The target is a bacterial YozE SAM-like domain-containing protein.

Target sequence: MDQIDKSFKQWISAFTVTDTNLGDLASDIARDPSFPDSSDKSVLMEYIIRKTHNSLVHRTLSAAIDLYHASDSE

Starting minibinder sequence: MRRRRRRFAENVTEEDVEPNFAPYLYLYSIVVRNPELRSVAERVTRETAEQLPGIDLNSLQGRYDFAVTFIDNVLLKVGELIEEKRRA

Every structure and every effect on binding described here comes from computation, not experiment.

## Variant 1: position 27

The first variant has isoleucine in place of Leu27, which rests against the target's Phe15 and Leu22 from the binder's first helix. Compared with the parent sequence, the best design so far, it is predicted to preserve affinity. Isoleucine keeps Phe15 and trades Leu22 for the target's Leu67, apparently an even exchange of nonpolar contacts. The parent is retained.

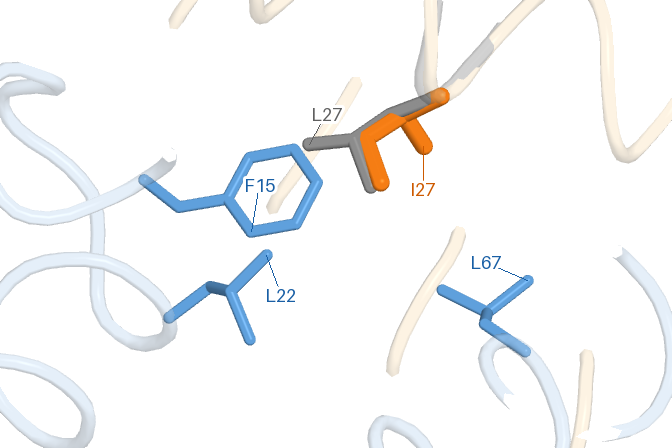
Isoleucine (orange) in place of Leu27 (gray), with the target's Phe15, Leu22 and Leu67 (blue). In every panel, a dashed line is a polar contact in that particular model; the description keeps to bonds found in a majority of the models.

## Variant 2: position 74

In the binder's third helix, leucine goes in place of Val74, which has no steady target contact. Predicted affinity rises greatly, and this variant becomes the parent.

Leucine makes no steady contact either. Elsewhere, the binder's Glu80 and Glu83 form salt bridges with the target's Arg59 and Lys41, respectively, although Glu83 also nears the like-charged target Asp66, and binder Ile30 loses target Ala70. The larger side chain may act indirectly, by adjusting how the helix sits.

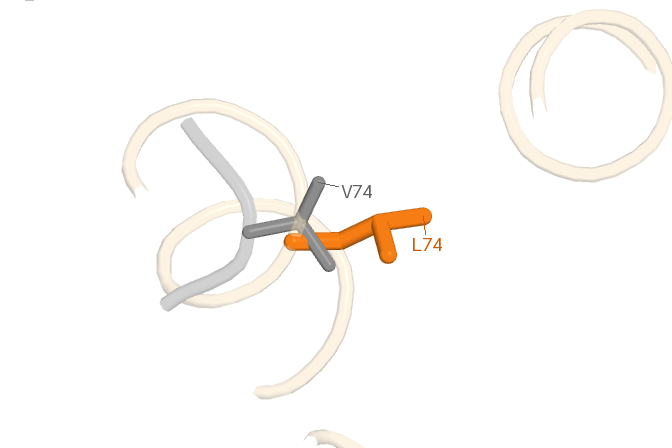
Leucine in place of Val74, with no target residue close enough to draw.

## Variant 3: position 2

Valine is put in place of Arg2, a binder loop residue without a stable target contact. On this prediction, binding would be no different. Valine only grazes the target's Asp24, and binder Val68 loses target Thr20. The charge here seems dispensable, and the parent stays.

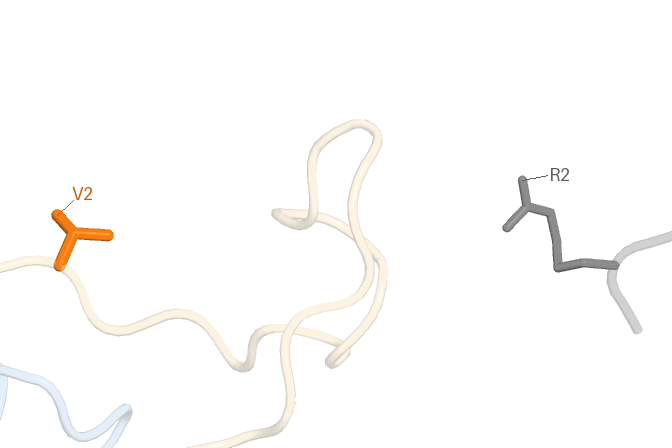
Valine in place of Arg2, with the old binder laid onto the new pose and no target residue near enough to draw.

## Variant 4: position 23

This variant has isoleucine in place of Pro23, which lies against the target's Phe15 and Thr18 from the first helix. Better binding is predicted, and the replacement is carried forward.

Isoleucine keeps both partners, but the binder shifts. Its Pro19 now meets target Val17 and its Asn20 hydrogen-bonds to target Thr18, while its Tyr24 loses target Thr18, Asp19 and Thr20. The benefit may come from this repositioning, or from a nonpolar side chain that suits a helix better than proline.

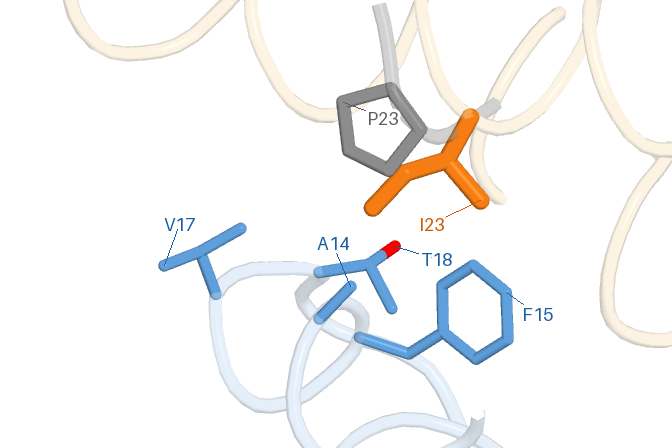
Isoleucine in place of Pro23, with the target's Ala14, Phe15, Val17 and Thr18.

## Variant 5: position 26

Leucine goes in place of the binder's Tyr26, which touches the target's Trp11 and Phe15 and hydrogen-bonds to Trp11. The variant's modelled binding parallels the parent's, so it is not adopted. Leucine retains only Phe15, suggesting that the Trp11 interaction adds little.

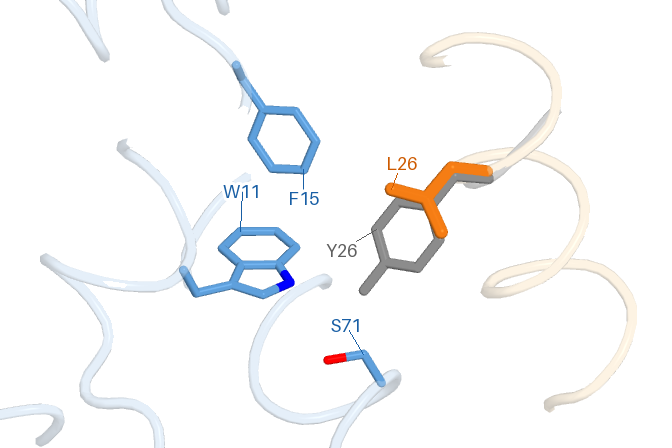
Leucine in place of Tyr26, with the target's Trp11, Phe15 and Ser71.

## Variant 6: position 75

Lysine is put in place of Leu75, which sits among the target's Leu22, Ala63, Ala64 and Leu67 from the third helix. This replacement greatly weakens the predicted interaction and is dropped. The variant cannot be placed reliably on the target, so its contacts are unknown. Burying a charge among nonpolar side chains is probably the cost.

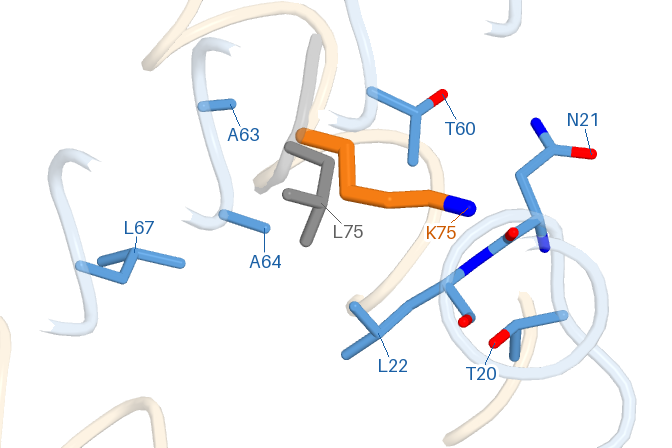
Lysine in place of Leu75, laid onto the parent's pose, with target residues including Leu22, Ala63, Ala64 and Leu67.

## Variant 7: position 75

The next variant has histidine in place of Leu75, at the same nonpolar patch. It is predicted to reduce affinity, though less than lysine, and the parent stays. Histidine touches the target's Thr60 and Ala63 but loses Leu22, Ala64 and Leu67, the last of which binder Leu74 picks up. A polar ring seems to fill this patch less well than leucine.

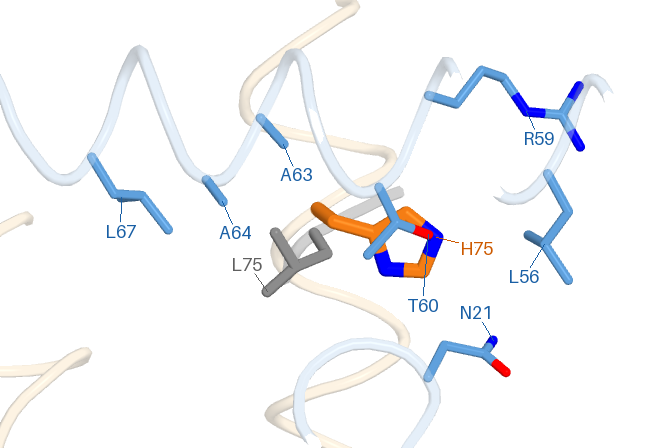
Histidine in place of Leu75, with target residues including Thr60, Ala63, Ala64 and Leu67.

## Variant 8: position 80

Serine goes in place of the binder's Glu80, which by now only brushes the target's Arg59. Computed affinity matches that of the parent, which is kept. Serine makes no lasting contact, so the earlier salt bridge appears unnecessary in this parent.

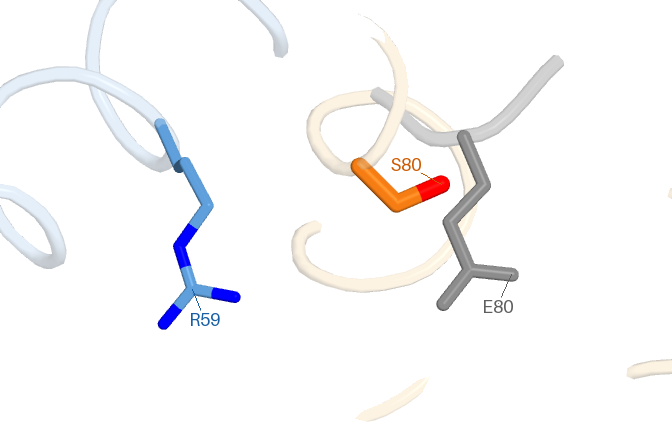
Serine in place of Glu80, with the target's Arg59.

## Variant 9: position 68

Leucine is put in place of Val68, which contacts the target's loop residues Asp19 and Thr20 from the third helix. On this prediction, binding would be essentially unchanged. Leucine keeps only Thr20, and the binder's Asn20 and Tyr64 lose their hydrogen bonds to target Asp19. The contacts do not explain why these losses are tolerated. Valine remains.

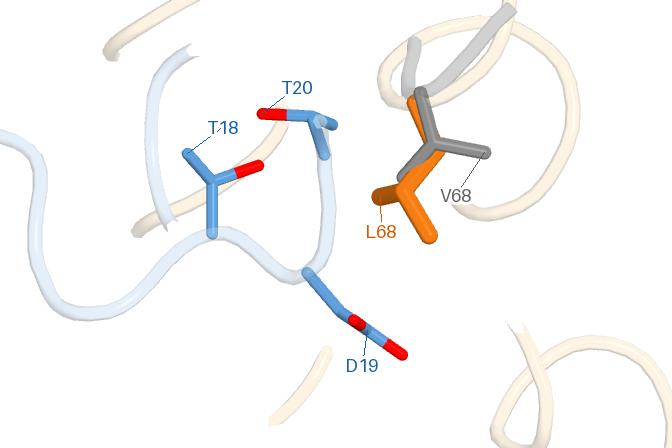
Leucine in place of Val68, with the target's Thr18, Asp19 and Thr20.

## Variant 10: position 23

This variant has methionine in place of the binder's Ile23, which touches the target's Phe15 and Thr18. The prediction is no real change in binding, so isoleucine stays. Methionine holds both contacts, while binder Leu27 gains target Phe15 and binder Asn20 loses its hydrogen bond to Thr18. Either nonpolar side chain seems to serve.

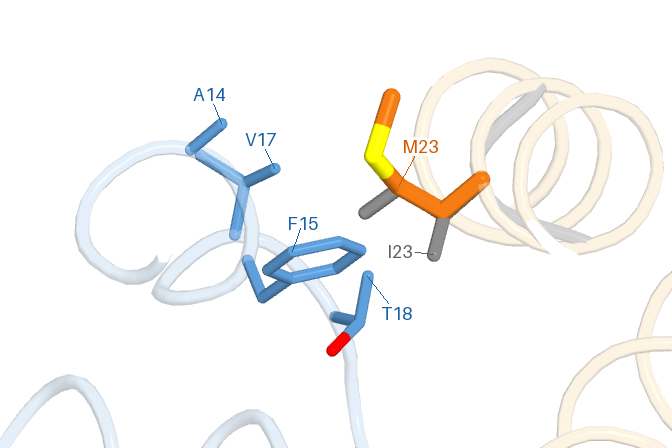
Methionine in place of Ile23, with the target's Ala14, Phe15, Val17 and Thr18.

## Variant 11: position 79

Phenylalanine goes in place of Gly79, a third-helix residue that scarcely reaches the target's Ala63. The variant's predicted binding outperforms the parent's, and it becomes the new parent.

The ring lies against the target's Arg59 and Ser62, and binder Arg6 gains a contact with target Asp19. Phenylalanine probably covers surface that glycine leaves open, and it may also steady the helix.

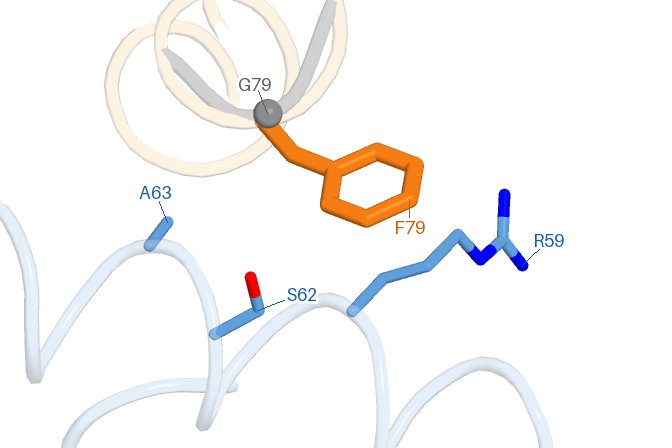
Phenylalanine in place of Gly79, with the target's Arg59, Ser62 and Ala63.

## Variant 12: position 72

Asparagine is put in place of the binder's Asp72, which touches the target's Thr20 and Asn21 and hydrogen-bonds to the Asn21 backbone. This leaves the modelled interaction about as strong, and the parent is kept. Asparagine preserves those contacts and adds another hydrogen bond to Asn21, while binder Arg6 loses target Asp19. Hydrogen bonding probably matters more here than charge.

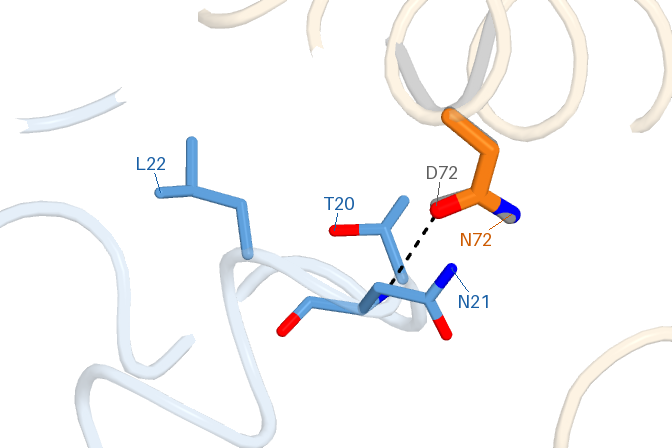
Asparagine in place of Asp72, with the target's Thr20, Asn21 and Leu22.

## Variant 13: position 12

Proline goes in place of Val12, a binder loop residue with no steady hold on the target. It is predicted to preserve affinity and is not carried forward. Proline also stays clear of the target, and the loop apparently tolerates its rigidity.

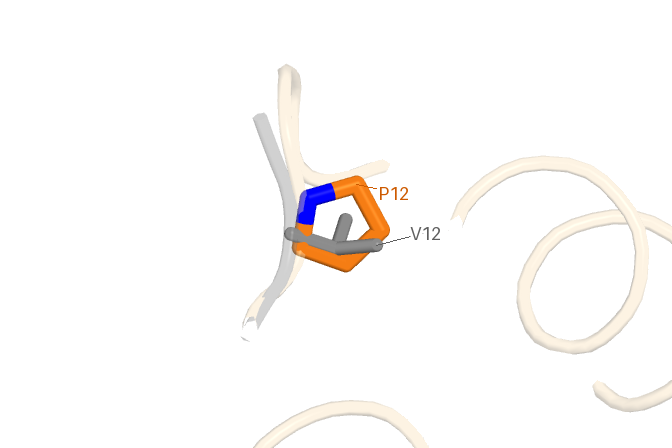
Proline in place of Val12, with no target residue close enough to draw.

## Variant 14: position 30

This variant has glutamate in place of Ile30, which meets the target's Ala70 and Ser71 from the first helix. Predicted affinity falls relative to the parent, so isoleucine remains.

Glutamate keeps only Ser71. Binder Val78 gains target Leu67, but binder Arg6 loses target Asp19 and binder Tyr26 no longer rests against target Trp11. The likely cost is exchanging a nonpolar contact for a charge with no partner.

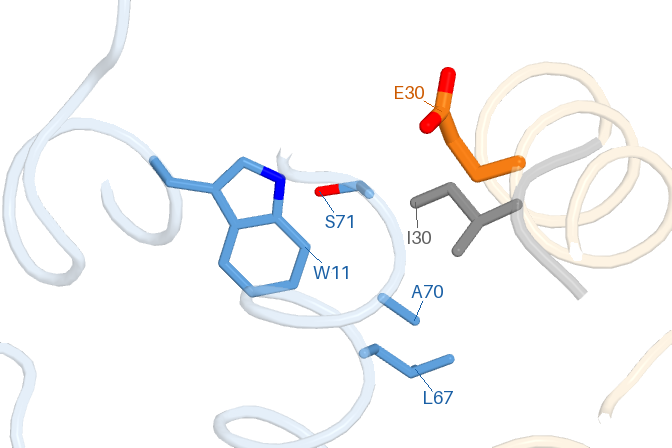
Glutamate in place of Ile30, with the target's Trp11, Leu67, Ala70 and Ser71.

## Variant 15: position 4

Lysine is put in place of Arg4, a binder loop residue lacking any consistent target contact. On this prediction, binding would be no different, and the parent stays. Lysine carries the same charge and likewise finds no partner.

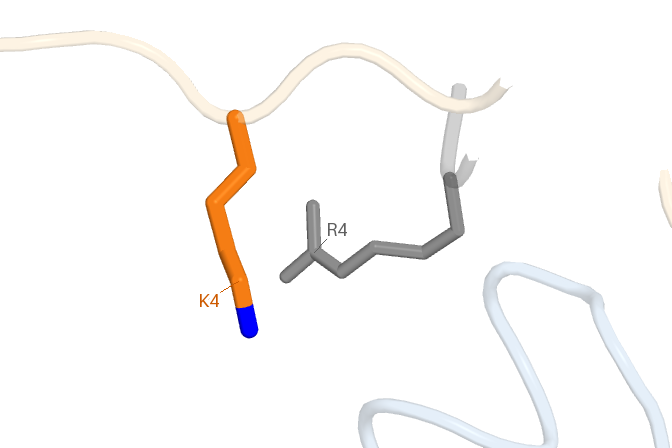
Lysine in place of Arg4, with the old binder laid onto the new pose and no target residue near enough to draw.

## Variant 16: position 26

Leucine in place of Tyr26 is tried again, now in the parent carrying Phe79, where tyrosine still touches the target's Trp11 and Phe15 and hydrogen-bonds to Trp11. Once more, no real change in binding is predicted. Leucine keeps only Phe15, supporting the inference that the Trp11 interaction is optional. Tyrosine is retained.

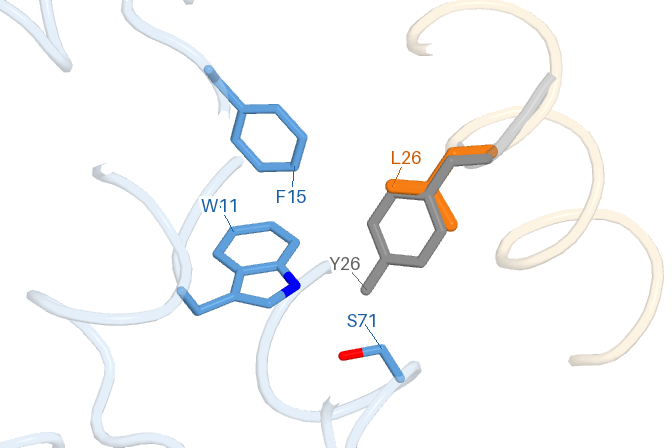
Leucine in place of Tyr26, with the target's Trp11, Phe15 and Ser71.

## What the target asks of a binder

The best design is variant 11, which carries Ile23, Leu74 and Phe79. Its interface is modelled with confidence, and it is predicted to bind far better than the starting design.

Final sequence: MRRRRRRFAENVTEEDVEPNFAIYLYLYSIVVRNPELRSVAERVTRETAEQLPGIDLNSLQGRYDFAVTFIDNLLLKVFELIEEKRRA

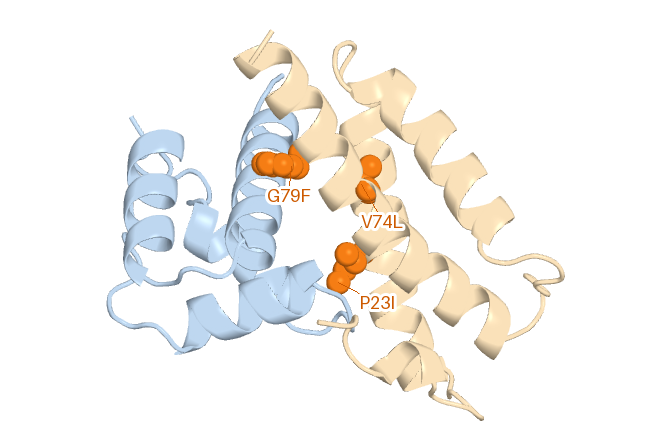
The final complex, with the target pale blue, the binder pale orange and the side chains that differ from the start as orange spheres.

The predictions favor nonpolar contacts from two binder helices. On the third helix, Leu75 covers the target's Leu22, Ala63, Ala64 and Leu67, and phenylalanine at 79 extends the interface to target Arg59 and Ser62. Leucine is strongly preferred to valine at 74, although it makes no steady target contact. On the first helix, isoleucine or methionine suits position 23 against target Phe15 and Thr18, and isoleucine suits position 30 against target Ala70 and Ser71.

The target's loop from Val17 to Thr20, with neighboring Asn21, takes hydrogen bonds from binder Asn20, Tyr64 and Asp72, and asparagine serves equally at 72. Binder positions 26, 27, 68 and 80 and loop positions 2, 4 and 12 tolerate the replacements tried without predicted gain. What the predictions disfavor is polarity at the nonpolar contacts: glutamate at 30, histidine at 75 and, above all, lysine at 75.